The target was Tail protein X, with the sequence: MSSTYRTRQDDVLDWVCWKHYGTTAGAVEAVLDANPGLAEHGPILPGNLVITLPELVTPATVTTIKLWD

The starting binder was a 120-residue nanobody: QVQLQESGGGLVQAGGSLRLSCAASGRISSNFIMAWFRQTPGKEREFVAAIYLIDDRTLYADSVKGRLTISRGNAKNTVSLQMNVLKPDDTAVYYCAAVDYDEEGYRVYWGQGTQVTVSS

The site combined a helix bearing target D14 and W15 with loops bearing target D10, V12, P43 and I44. The binder's CDR3 covered much of this surface, its framework residues F37, F47 and W110 lay along target E40 to I44, and CDR1 and CDR3 reached target L67 and W68 near the C-terminus. Numbering is sequential along each chain and follows no antibody scheme. All structures were modeled, and every effect on binding is an estimate that has not been tested by experiment. Each step altered the best design up to that point, called the current lead.

The first step paired R57W in CDR2 with Y106K in CDR3. R57 had no consistent partner, whereas Y106 hydrogen-bonded to the backbone of target D10 and rested against target V12 and W15. The pair was predicted to leave the binder about equally potent and was not retained. K106 reproduced the tyrosine's contacts and W57 reached target V28, while binder Y52 settled against target D14 and binder W110 eased away from target D10. Lysine's long chain and polar tip may have imitated tyrosine, although its effect could not be separated from that of W57.

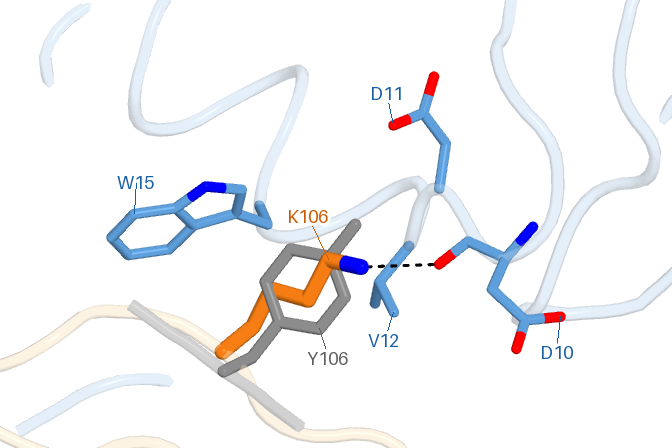
Y106K is shown with target D10, D11, V12 and W15; in the close-ups the old side chain is gray, the new one orange and target residues blue. Here and below, any dashes link polar atoms that lie close in one sampled model; the discussion ignores those that don't recur across predictions.

The next step examined E103K, at a CDR3 position lying against target W68. Modeled binding was essentially unaffected, and the glutamate stayed. Lysine met the same tryptophan, suggesting that this contact depended little on the sign of the charge.

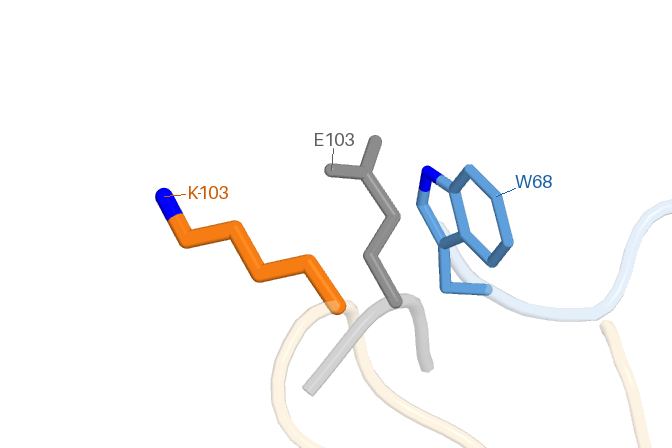
E103K is shown beside target W68.

V99L and G105E were then made together in CDR3. V99 sat against target V12 and I44, and G105 grazed target W15. The computed verdict was reduced binding, and both changes were dropped. The variant could not be placed reliably on the target, so its contacts were unknown. Crowding by leucine or the loss of glycine's small size and flexibility could have been responsible.

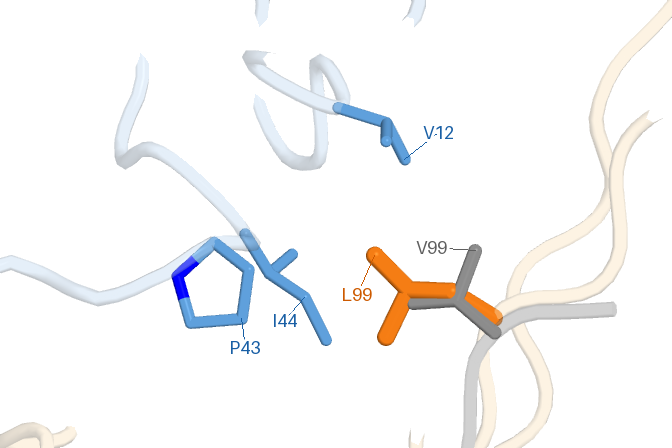
V99L is shown with target V12, P43 and I44.

Another step combined G105A with I54N in CDR2, where the old residues only brushed target W15 and K66, respectively. Introducing the pair kept predicted affinity about level, and the current lead stood. A105 remained at the edge of target W15, and N54 found no regular partner. Binder E103 gained contact with target W18, including a backbone hydrogen bond, and binder Y106 hydrogen-bonded to target D11, without evident net benefit. A small side chain at 105 appeared tolerable.

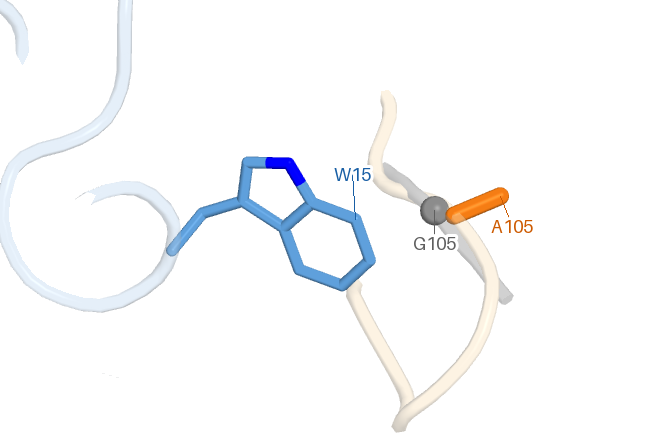
G105A is shown beside target W15.

L59H in CDR2 came with Y101V in CDR3. L59 skimmed target G42 and P43, while Y101 leaned on target L67. Incorporating both was not expected to alter affinity appreciably, and neither was kept. H59 made no lasting contact, and V101 met target W15 instead of L67. Binder V108 lost its close fit to target D10 and I44, as did binder W110 to D10, so gains and losses may have offset each other.

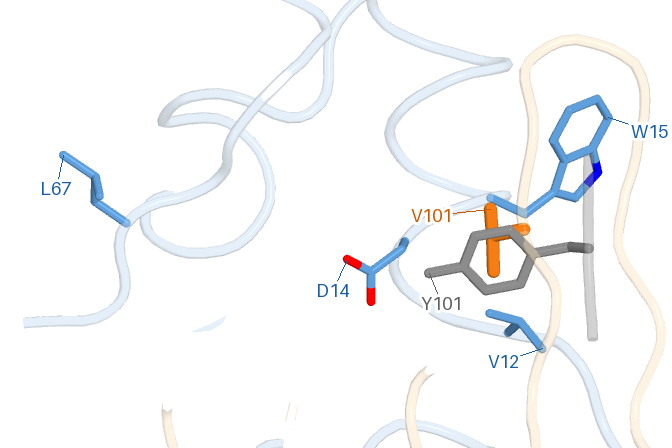
Y101V is shown with target V12, D14, W15 and L67.

The following step joined I54Y to V108H. I54 lay at the fringe of target K66, and V108, in CDR3, pressed against target D10 and I44. In this variant the modeled association was about as strong as in the current lead, which remained in place. H108 preserved the valine's contacts and hydrogen-bonded to the backbone of target D10, but binder Y106 and W110 lost their own bonds to that residue. Y54 only grazed target T24. Binder R57 formed a salt bridge with target E29, and binder Y52 and Y101 closed against target D14. The interactions seemed to have been redistributed with little overall gain.

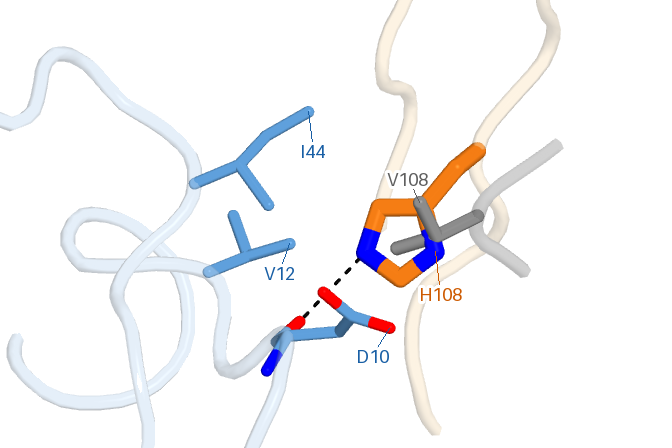
V108H is shown with target D10, V12 and I44.

I33E in CDR1 and A50I in CDR2 both concerned target P43, which I33 touched lightly and A50 more closely. The changes were predicted to render the binder less potent and were discarded. No dependable bound arrangement emerged. A charge beside the nonpolar proline ring, or extra bulk where alanine had fitted, could each have been unfavorable.

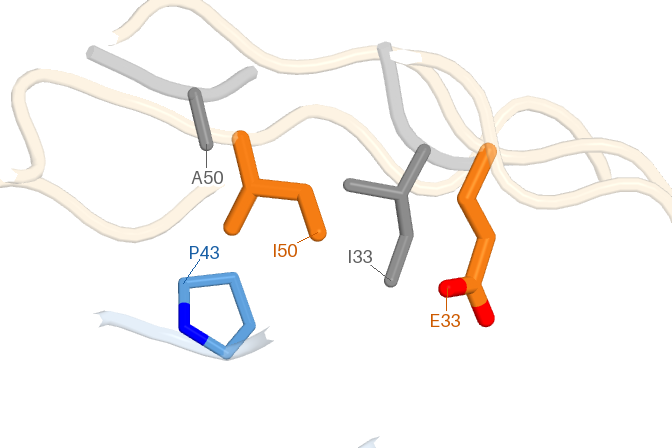
A50I and I33E are shown around target P43.

V108I was examined alone, lengthening the side chain that lay against target D10 and I44. Predicted binding was enhanced, and the variant became the current lead. I108 kept both partners and also reached target V12. Binder Y101 gained contact with target D14 and binder E103 with target W18, although binder W110 lost its hydrogen bond and close contact with target D10. The added carbon probably filled the nonpolar patch at target V12 and I44 more completely while preserving valine's branched shape.

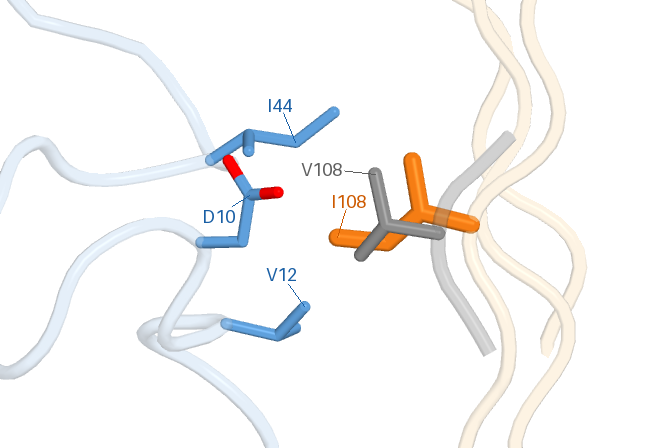
V108I is shown with target D10, V12 and I44.

Y106M replaced the tyrosine that covered target V12 and W15 and hydrogen-bonded to the backbone of target D10. The modeled verdict was weaker binding, so tyrosine was retained. Methionine maintained the nonpolar contacts, and binder Y101 gained one with target W15, but the hydrogen bond disappeared. Since the earlier lysine had kept that bond in a variant with no net penalty, the position seemed to need a hydrogen-bond donor as well as nonpolar surface.

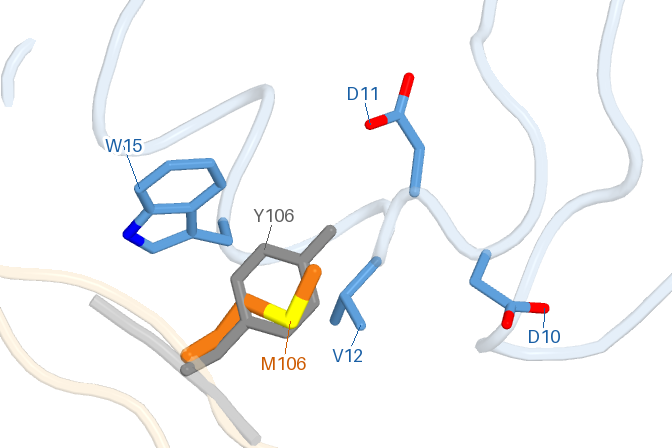
Y106M is shown with target D10, D11, V12 and W15.

R57K and Y101R followed. In the current lead, R57 formed a salt bridge with target E29, and Y101 lay against target D14. Introducing the pair raised computed affinity, and both changes were carried forward. R101 formed a salt bridge with target D14 and lay along target W68, while K57 had no persistent partner. Binder D102 gained a backbone hydrogen bond to target W15 and binder Y106 a contact with target D11, whereas binder Y52 lost its bond to target D14. Pairing that aspartate with a positive side chain was the likeliest source of the gain, though the changes were not tested separately.

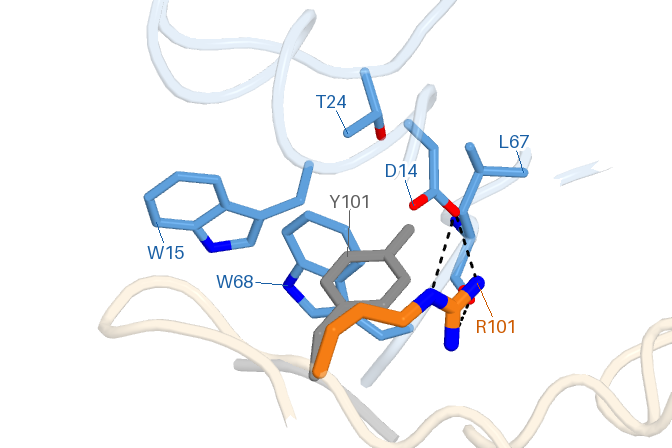
Y101R is shown with target D14, W15, T24, L67 and W68.

V99I and R101N altered the valine resting on target V12 and I44 and the arginine that engaged target D14 and W68. Incorporating them was predicted to reduce affinity, and they were set aside. I99 extended to target P43, but N101 merely brushed target D14 and W15. The salt bridge was gone, as was the backbone bond between binder D102 and target W15, although binder Y52 recovered its bond to target D14. The loss of arginine plausibly outweighed any added nonpolar contact, but crowding at 99 could not be excluded.

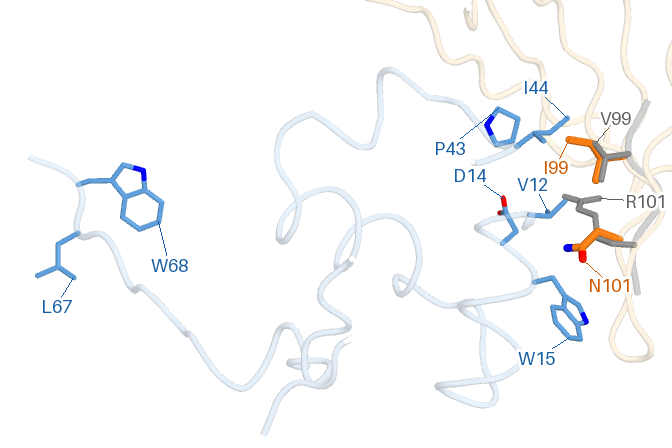
V99I and R101N are shown with target V12, D14, W15, P43, I44, L67 and W68.

N31H in CDR1 was coupled with L59F. N31 now rested against target W68, and L59 lay just within reach of target A39 and G42. The variant's modeled hold on the target was weaker than that of the current lead, and it was not adopted. H31 still met target W68, and F59 had no stable contact. Both side chains had grown, but the contacts did not explain the decline.

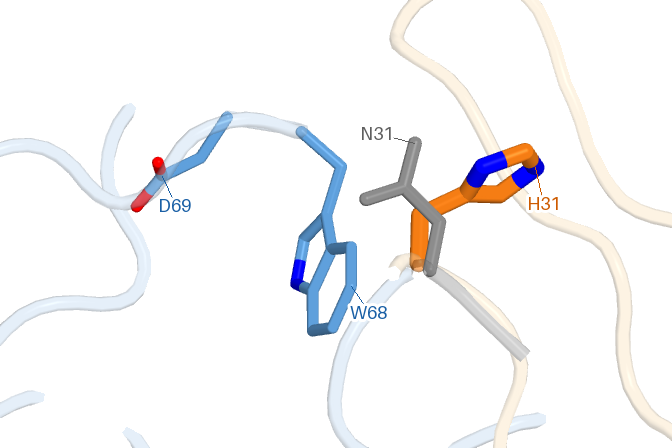
N31H is shown with target W68 and D69.

The next changes were D55T, at a CDR2 position with no regular target partner, and E103D, which shortened the side chain lying on target W18. Together they were expected to make the binder less potent, and neither was kept. T55 remained unengaged and D103 still met target W18. Binder R101 gained contact with target W15, but binder D102 lost its backbone bond to that tryptophan, and binder Y106 drew away from target D11. Even a charge-preserving change at 103 may have shifted the surrounding loop, though D55T could also have contributed.

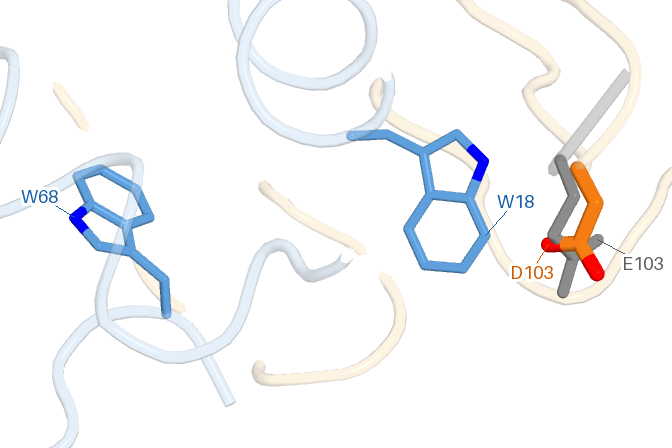
E103D is shown with target W18 and W68.

D102E and I108T were examined together. D102 made the backbone hydrogen bond to target W15, and I108 spanned target D10, V12 and I44. Predicted binding was greatly diminished, and the current lead was unchanged. E102 had no lasting contact, and T108 retained only target I44. Binder E103 left target W18, and binder Y106 lost both its bond to target D10 and its contact with target D11, although binder W110 bonded to D10 again. A smaller, polar residue on the nonpolar patch, combined with a disturbance at 102, probably loosened much of CDR3.

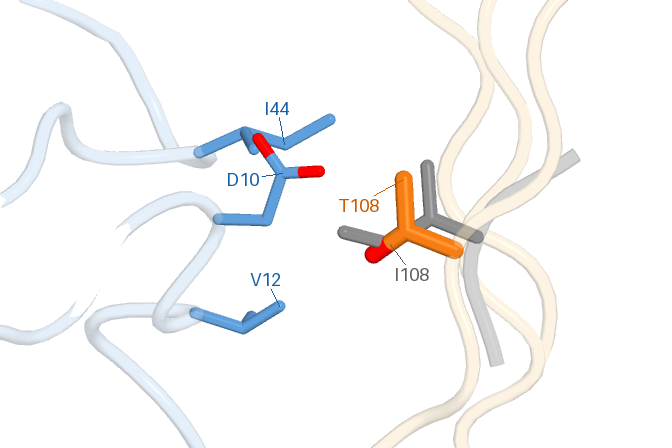
I108T is shown with target D10, V12 and I44.

D102F was a single change at the residue that made the backbone bond to target W15. The computed verdict was reduced binding, and aspartate stayed. F102 only grazed that tryptophan and the bond was lost, while binder R101 fitted more closely against target D14. Aspartate may have favored a loop shape that allowed the bond, a role that an aromatic ring apparently could not fill.

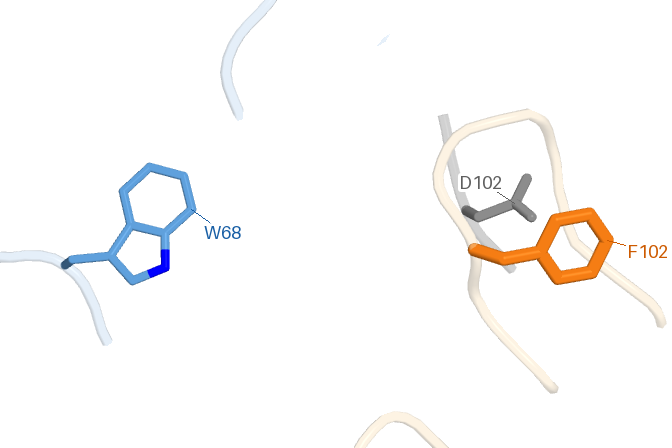
D102F is shown with target W68.

Y52R in CDR2 accompanied E103M. By then Y52 made only glancing contact with target D14 and P43, while E103 lay against target W18. Introducing both lowered predicted affinity, and they were dropped. R52 met target W68, as did binder I33, A50 and K57, suggesting that the target's C-terminal end had repositioned. M103 only skimmed target W15 and W18, and binder D102 lost its backbone bond to W15. The new contacts apparently did not compensate for a looser fit along the helix.

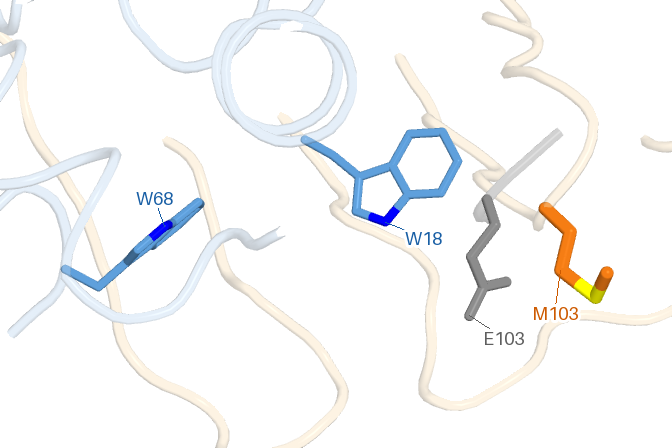
E103M is shown with target W18 and W68.

L59P was combined with E104Y in CDR3. L59 lightly touched target A39 and G42, and E104 did the same with target W15. Incorporating the pair was predicted to boost affinity, and it became part of the current lead. P59 had no consistent partner and Y104 still only brushed target W15, so the contacts did not account for the gain. Proline might have restrained the local backbone, or removing a negative charge might have helped near an acidic site, but both ideas remained conjecture.

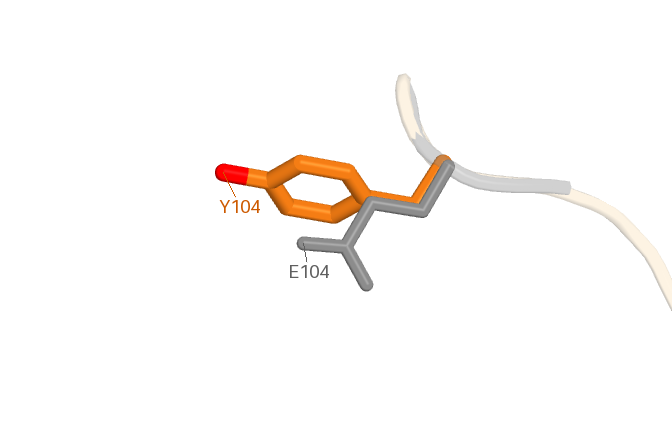
E104Y is shown, with no target residue near enough to be drawn.

D102S and E103P replaced neighbors that made backbone hydrogen bonds to target W15 and W18, respectively, with E103 also resting against W18. In this variant the modeled association was far weaker than in the current lead, and both changes were rejected. S102 and P103 kept only faint contact with the tryptophans, and both bonds vanished. Binder Y106 gained contact with target D14 but lost its bond to the backbone of target D10. Proline restricts backbone geometry and lacks an amide hydrogen, so it may have distorted the loop, with the loss of aspartate possibly adding to the effect.

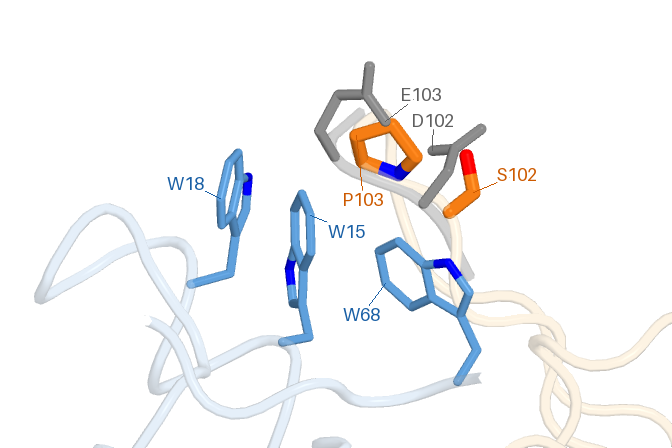
E103P and D102S are shown with target W15, W18 and W68.

The best design overall carried R57K, L59P, Y101R, E104Y and V108I. It had a confidently modeled interface and was predicted to bind far better than the starting nanobody. Its sequence was: QVQLQESGGGLVQAGGSLRLSCAASGRISSNFIMAWFRQTPGKEREFVAAIYLIDDKTPYADSVKGRLTISRGNAKNTVSLQMNVLKPDDTAVYYCAAVDRDEYGYRIYWGQGTQVTVSS

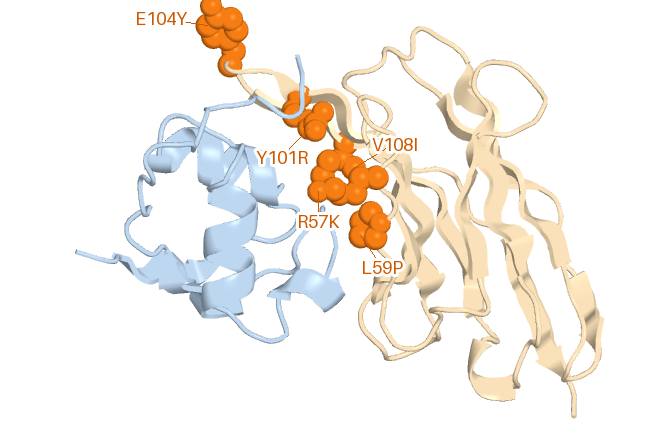
The whole final complex is shown with the target pale blue, the binder pale orange and the side chains that differ from the start as orange spheres.

The predictions favored a binder that covered the nonpolar surface of target V12, P43 and I44 with closely fitted side chains. Isoleucine at binder position 108 was the one improvement isolated by a single change, and it worked alongside binder V99, I33, A50 and the framework aromatics F37, F47 and W110. Around this core, binder position 106 appeared to need a side chain such as tyrosine, able both to cover target V12 and W15 and to donate a hydrogen bond to the backbone of target D10. At binder position 101 the favored designs carried arginine, long and positive enough to pair with target D14 while lying against target W68. Binder D102 and E103 held the loop against target W15 and W18 through backbone hydrogen bonds, and every variant that lost the bond at 102 was predicted to bind less well.

The predictions disfavored removing the donor at binder position 106 and replacing the aspartate at 102. On the less certain evidence of paired changes, they also argued against a small polar residue at 108, a short neutral one in place of R101, proline at 103, and added bulk or charge at binder positions facing target V12 and P43. Binder P59 and Y104 were favored as a pair despite having little contact with the target, whereas extra contacts with target W68 did not by themselves signal better predicted binding.